# Editing a nanobody against an acyl carrier protein

The target is the acyl carrier protein from Pseudorhodoplanes sp.

Target sequence: MALLRIALALLVTCTVARSATSLSVAGCQGAVTGLIADHFDVENPKVVPRANLEKDLGADDLDQVELVLAMEELFKIEIPDDEADRLKTVGDMVAFANRNAKTGCR

Starting nanobody, numbered sequentially along the chain: EVQLVESGGGLVQAGGSLRLSCAASGSTSFASKLRWYRQAPGKQRELVASIFGGYITYYVDSVKGRFTISRDNAENTLYLQMNSLKPEDTAVYYCWDKKGAGPADDYWGQGTQVTVSS

Predicted structure:
């Protein structure tokens, strides 16, 4: 009885952890959050999808240019100015990368 | 705590070259992004060049092709190589480092004067 409960708990924990890790890394979120965290010299857990680049991470106009250039280099894409102007949150950048990245997250 | 010290400025003839250095003290490393700014007399401080995301660089149009920003992580030093200098490059040059997201996390040097005579 006790041995069977322990084995089931271990199997569920391992399966959930692998599935969650694979899902979260399969998209571009890890690459984009890492790029942003490194750019602002902040801890990764503070780089959440709802975070506003200007208001929450302190981005100025130059930071936004720099982040766009870094995304273009990392993902081998071009980001038109009108698209770049709409990237206000971490989640906006992740969504754009998920739609458009040619490399760097796949 | 962190102090940035610029050096390498001076008086130079138009067409000449200077190499500016910026050293950090009190910290073991620069942040991921570093910039050079300059301020000419009677003007606002303006960006010159930026280095970020590893070694990706950005330059304002007026210096592109003439100036090169670089960093040496082992020496914790930022450089600006300035070639083909013009009188309009005359300014105080500042290095800039930011650690963290807040405005109190901006670190500026005291500046180094660059004077380009015609």
């Amino acid at each position: 009885m006790a041995l069977l409960r322990i084995a089931l708990a271990l199997l569920v924990t391992c399966t959930v952890a692998r599935s969650a890790t694979s899902l979260s890394v399969a998209g571009c979120q890890g690459a984009v959050t890492g790029l942003i965290a490194d750019h602002f010299d902040v801890e990764n857990p503070k780089v959440v999808p709802r975070a506003n680049l200007e208001k929450d991470l302190g981005a100025d106009d130059l930071d936004q240019v720099e982040l766009v250039l870094a995304m273009e280099e990392l993902f081998k894409i071009e980001i038109p100015d009108d698209e770049a102007d709409r990237l206000k949150t971490v989640g906006d950048m992740v969504a754009f990368a998920n739609r458009n990245a040619k490399t760097g997250c796949r | 705590e962190v102090q940035l010290v610029e050096s390498g400025g001076g008086l130079v003839q138009a067409g000449g070259s200077l190499r500016l250095s910026c050293a950090a003290s009190g910290s073991t490393s620069f942040a991921s992004k570093l910039r050079w700014y300059r301020q000419a007399p009677g003007k606002q401080r303006e960006l010159v060049a930026s280095i970020f995301g590893g070694y990706i660089t950005y330059y304002v149009d007026s210096v592109k092709g003439r100036f090169t920003i670089s960093r040496d992580n082992a020496e914790n030093t930022l450089y600006l190589q300035m070639n083909s200098l013009k009188p309009e490059d005359t300014a105080v040059y500042y290095c800039w480092d930011k650690k963290g997201a807040g405005p109190a996390d901006d670190y500026w040097g005291q500046g180094t004067q660059v004077t380009v005579s015609s």

All structures and binding effects here are computed by a model, not measured.

## Round 1: S50N

Is S50N predicted to bind better, worse or the same as the starting nanobody, our first template? Far worse.

The binder's S50, in CDR2, hydrogen-bonds to the target's E66. With asparagine, the model finds no reliable pose, suggesting that this spot has little room for a longer side chain. S50 stays.

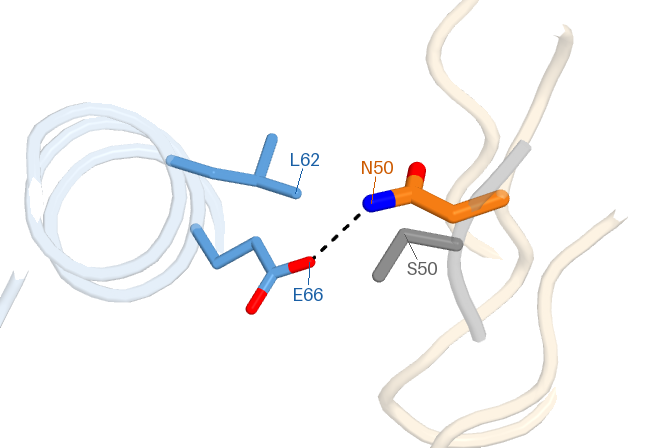
S50N beside target L62 and E66, with the old side chain gray, the new one orange and the target's residues blue. Each close-up shows one of several predicted models, with close polar atoms joined by dashes; the discussion ignores those that don't recur across predictions.

## Round 2: K99H

Where does the prediction put K99H: stronger binder, weaker binder or no change? Stronger binder.

In CDR3, K99 only grazes the target's loop residue D41, whereas histidine hydrogen-bonds to it. The compact ring may position a donor better than flexible lysine does. Although the binder's S32 loses its bond to the backbone of target D38, H99 joins the template.

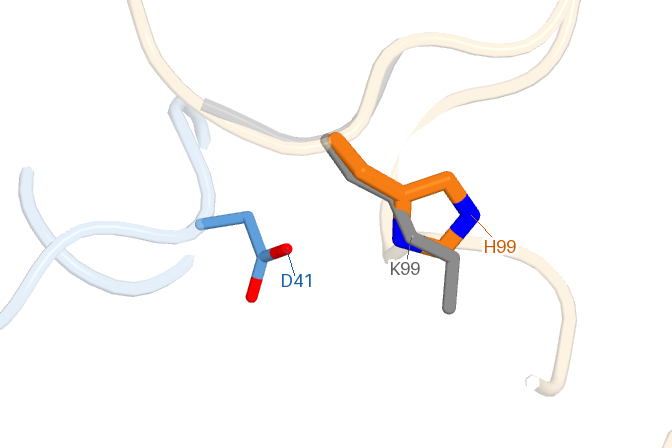
K99H beside target D41.

## Round 3: H99W

How is H99W expected to fare against the template? It fares worse.

Tryptophan gives up the bond to target D41 and finds no lasting partner. The binder's S32 rearranges its bonds, Y55 loses one to target E73, and G100 loses one to the backbone of target F40. The bulky ring may shift the whole fit, and H99 stays.

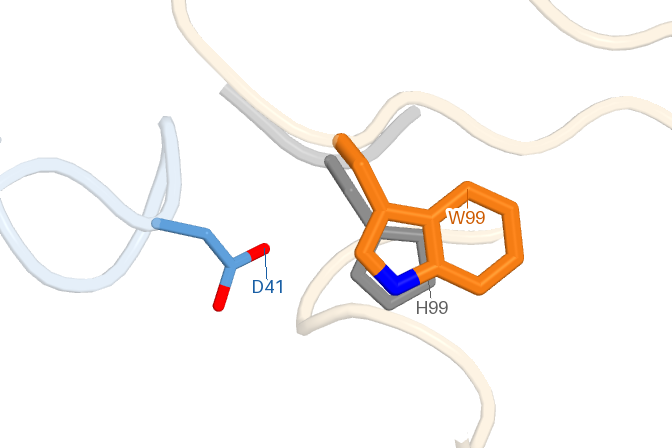
H99W beside target D41.

## Round 4: F52V

Does F52V make predicted binding better, worse or the same? Far worse.

The CDR2 residue F52 rests against E66 and L69 on a target helix. Valine leaves the complex without a convincing arrangement, plausibly because it is too short to cover that surface. The template keeps F52.

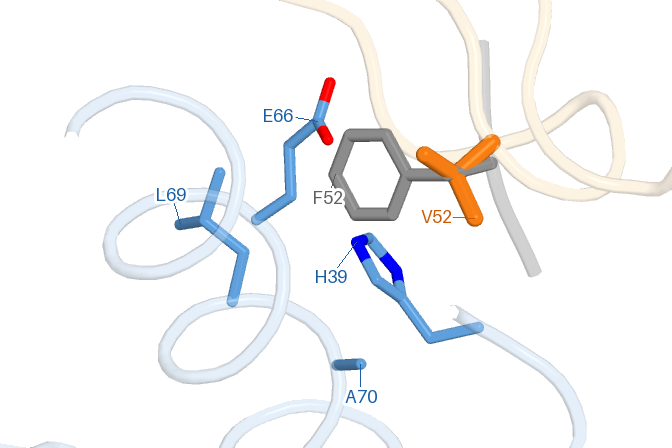
F52V with target H39, E66, L69 and A70.

## Round 5: F52Y and G100F

Do F52Y and G100F together give a stronger predicted binder, a weaker one or no change? A much weaker one.

In the template, F52 lies against target E66 and L69, while G100 in CDR3 bonds backbone to backbone with target F40. The variant cannot be placed with confidence, and this round alone cannot separate the edits. Neither is kept.

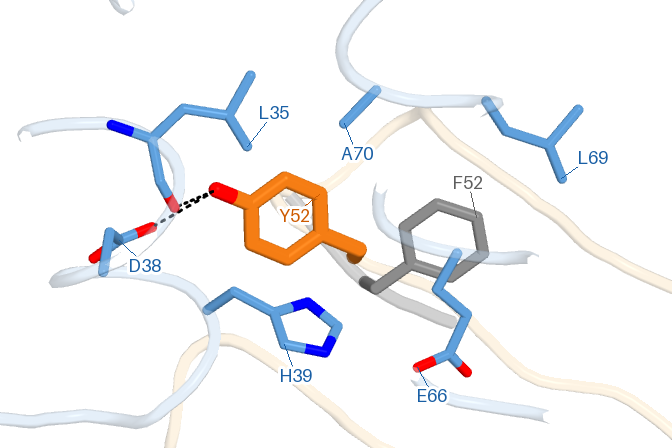
F52Y with target L35, D38, H39, E66, L69 and A70.

## Round 6: K33Y

How does K33Y fare in the prediction? It fares far worse.

K33, in CDR1, leans on target H39 and forms a salt bridge with target D63. Tyrosine yields no dependable pose, probably because a neutral ring cannot replace a positive charge facing this acidic surface. The edit is dropped.

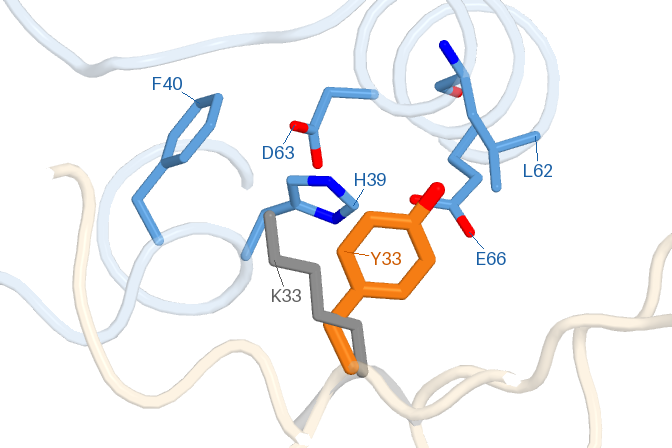
K33Y laid onto the earlier design's pose, with target H39, F40, L62, D63 and E66.

## Round 7: F52W

Is F52W modelled as better, worse or the same for binding? About the same.

Tryptophan keeps contact with target E66, reaches L35, H39, L67 and A70, and hydrogen-bonds to D38. Contact with target L69 passes to the binder's I56. Meanwhile, binder Y55 and I56 lose their contacts with target E73, and S32 stops packing against target D38. Gains and losses seem to cancel, so F52 stays.

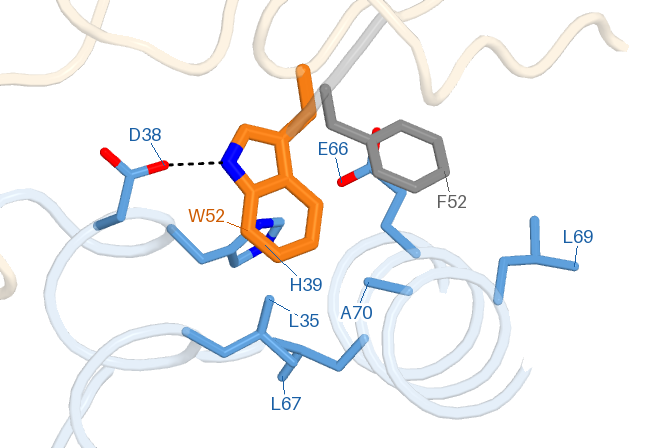
F52W with target L35, D38, H39, E66, L67, L69 and A70.

## Round 8: G100S

Which prediction fits G100S: stronger binder, weaker binder or no change? Weaker binder.

Glycine's backbone bond to target F40 disappears, and serine merely brushes F40, D41 and V42. Glycine may allow a CDR3 shape that side chains disfavor. The binder's S32 regains its bond to the backbone of target D38, apparently without compensating. G100 stays.

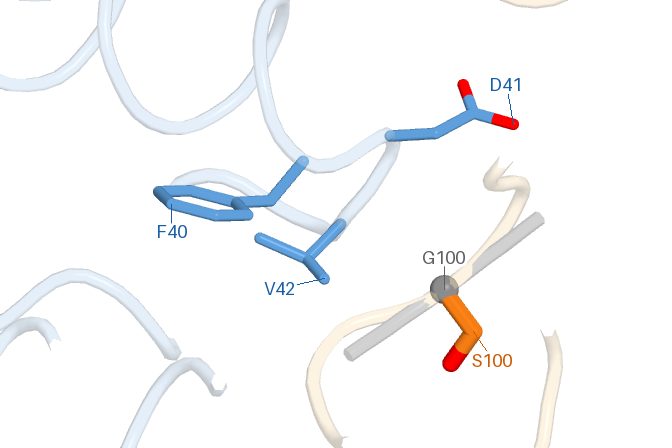
G100S with target F40, D41 and V42.

## Round 9: F52Y

How is F52Y expected to fare on its own? It fares far worse.

Phenylalanine's fit against target E66 and L69 gives way to an uncertain pose, so this edit could account for round 5 without G100F. Since the larger tryptophan is tolerated, the likely trouble is the placement of tyrosine's hydroxyl. F52 remains.

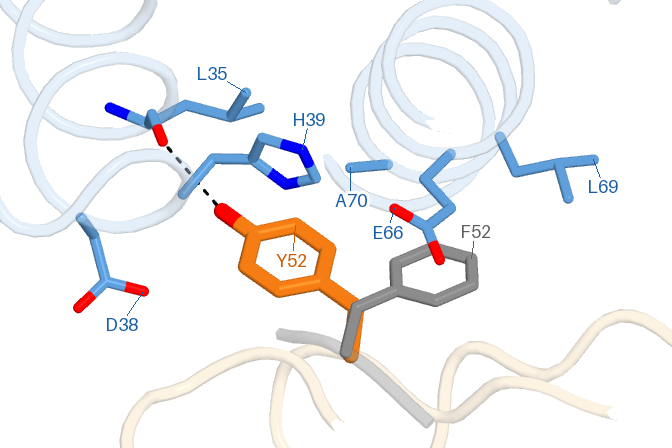
F52Y beside target L35, D38, H39, E66, L69 and A70.

## Round 10: F52L and Y55H

Is predicted binding better, worse or the same with F52L and Y55H? Far worse.

These CDR2 edits replace the ring against target E66 and L69 and the tyrosine bonded to target E73. No trustworthy pose emerges. The sensitivity of position 52 makes leucine a suspect, but neither edit is isolated, and both are dropped.

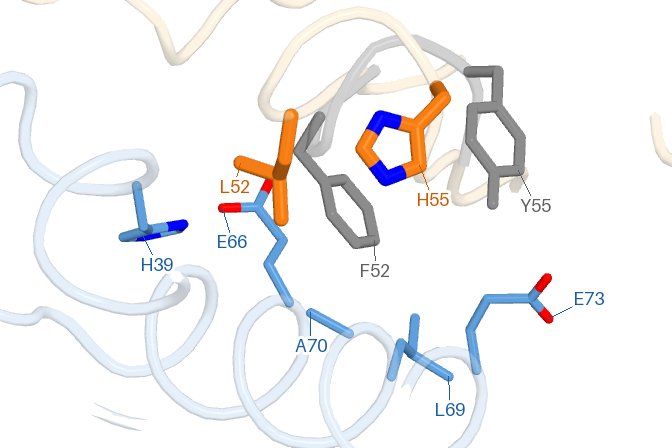
F52L and Y55H with target H39, E66, L69, A70 and E73.

## Round 11: Y55G and A101I

How does the model sort Y55G with A101I: stronger binder, weaker binder or no change? Stronger binder.

Glycine at CDR2 position 55 gives up the bond to target E73. In CDR3, alanine touches only target L57, whereas isoleucine also reaches F40 and V42, though binder G100 loses its backbone bond to F40. Fuller coverage of this hydrophobic patch may outweigh the lost bonds, but neither edit can be credited alone. Both enter the template.

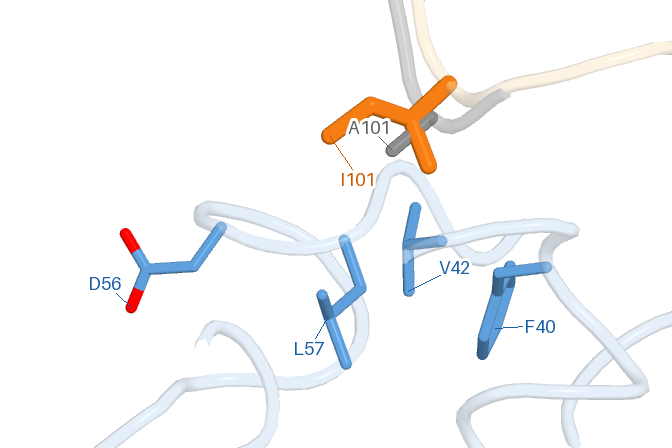
A101I with target F40, V42, D56 and L57.

## Round 12: K33R

How is K33R predicted to fare against this new template? About equally.

Arginine preserves lysine's contact with target H39 and salt bridge to D63, while adding contact with F40 and a hydrogen bond to the H39 backbone. Next door, binder S32 trades a bond to target D38 for bonds to D41. The extra contacts bring no clear benefit, suggesting that the charge matters most. K33 stays in the template.

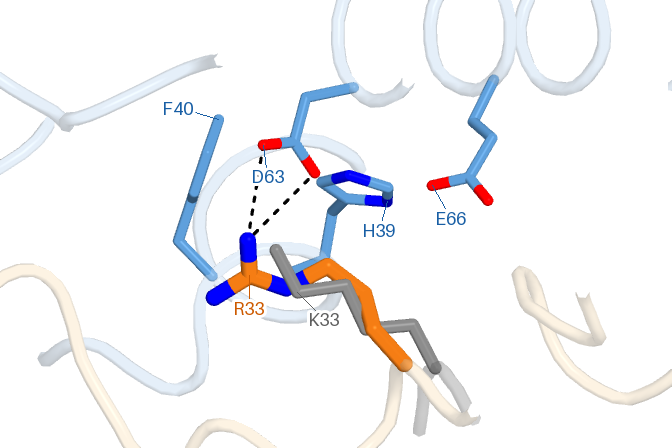
K33R with target H39, F40, D63 and E66.

## Round 13: S50R

Is S50R expected to bind better, worse or the same? Far worse.

Arginine might seem a natural partner for target E66, to which serine hydrogen-bonds, yet the model settles on no credible complex. As with asparagine, crowding is a plausible cause, especially since binder R35 already engages E66. S50 is retained.

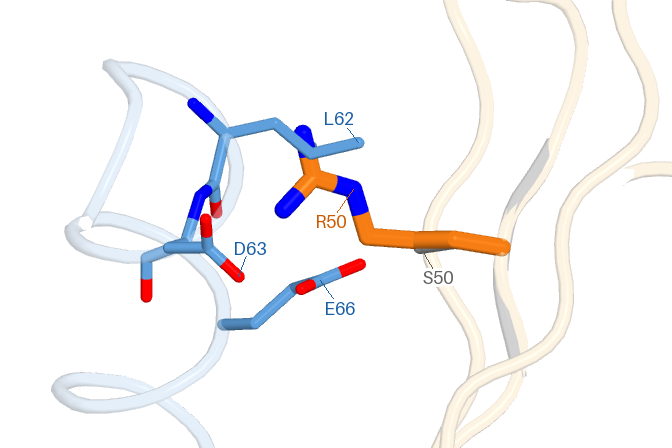
S50R laid onto the earlier design's pose, with target L62, D63 and E66.

## Round 14: K33R and D106E

Do K33R and D106E make a stronger predicted binder, a weaker one or no difference? A stronger one.

R33 again engages target H39, F40 and D63, and binder S32 again turns to target D41. This time binder G100 also recovers its backbone bond to F40. Since K33R alone changes little, the gain points to D106E or the combination. Yet CDR3 position 106 has no lasting target contact before or after, so direct contacts do not explain its role. Both edits carry forward.

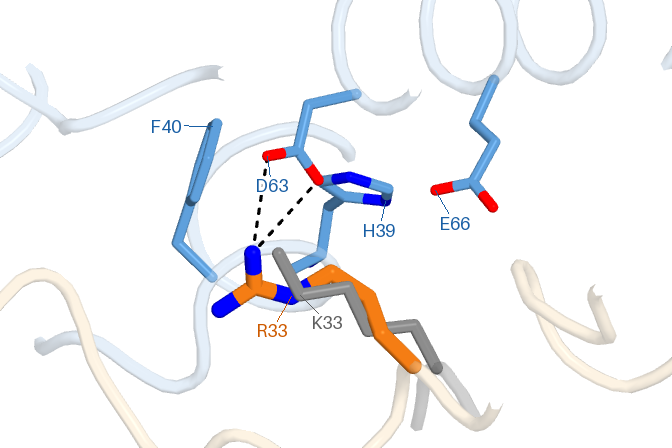
K33R beside target H39, F40, D63 and E66.

## Round 15: R35L and G100R

How do R35L and G100R fare together in the model? They fare far worse.

The binder's R35, in CDR1, forms salt bridges with target D60, D63 and E66 and lies against L62. Leucine cannot pair with those acids, while arginine at 100 adds bulk where the binder's backbone meets target F40. Either could explain why the pose becomes unreliable, and neither is kept.

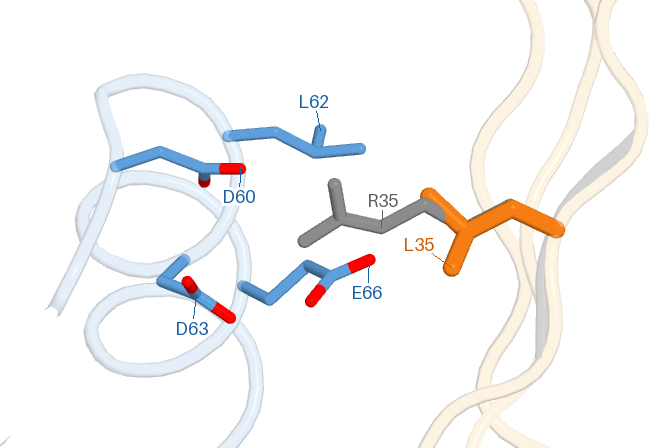
R35L laid onto the earlier design's pose, with target D60, L62, D63 and E66.

## Round 16: I56W

Is I56W predicted to bind better, worse or the same as the template? Far worse.

In CDR2, I56 sits against target A70 and E73. Tryptophan retains only the E73 contact, and binder R35 loses its salt bridge to target E66. The large ring may push the binder out of alignment along this helix. I56 stays.

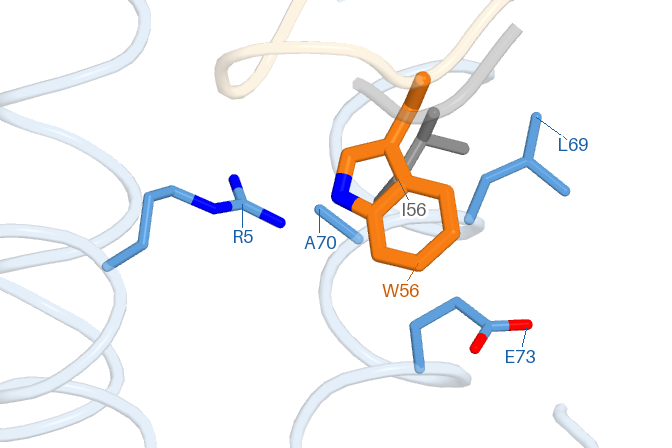
I56W with target R5, L69, A70 and E73.

## The resulting design: K33R, Y55G, K99H, A101I and D106E

The best design is the template from round 14, predicted to bind far better than the starting nanobody and modelled with a confident interface.

Final sequence: EVQLVESGGGLVQAGGSLRLSCAASGSTSFASRLRWYRQAPGKQRELVASIFGGGITYYVDSVKGRFTISRDNAENTLYLQMNSLKPEDTAVYYCWDKHGIGPADEYWGQGTQVTVSS

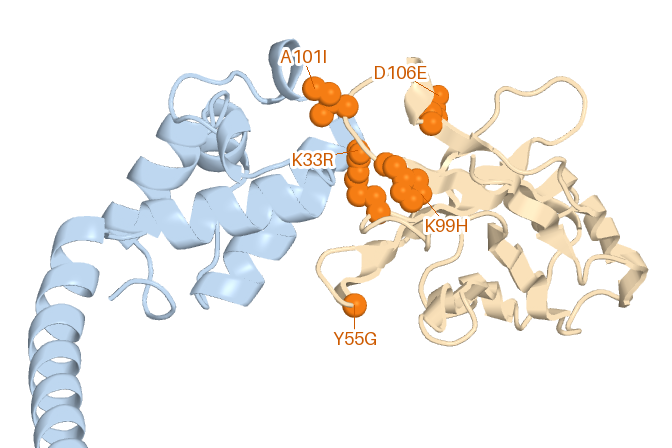
The whole final complex, with the target pale blue, the binder pale orange and side chains that differ from the start as orange spheres.

## What this target wants from a binder

The predictions favor positive charge facing the target's acidic D60, D63 and E66, supplied by binder R35 and by lysine or arginine at 33. Beside them, they favor a small hydrogen-bonding serine at 50.

Along the target helix from L62 to E73, binder L47, F52, I56 and Y58 provide the packing, although L47 and Y58 are untested. Position 52 does best with phenylalanine or tryptophan, and 56 prefers isoleucine to tryptophan.

Around the target's F40 and D41, the predictions favor histidine at binder position 99 and glycine at 100, with S32 adding hydrogen bonds. Hydrophobic I101 covers target F40 and L57, but its benefit is seen only together with Y55G, just as that of D106E is seen only with K33R.

The predictions argue against larger side chains at binder positions 50 and 100, tyrosine at 33, valine or tyrosine at 52, and tryptophan at 56 or 99. Extra contacts alone do not ensure stronger predicted binding, and every improvement here preserves the salt bridges and helix packing at the center of the interface.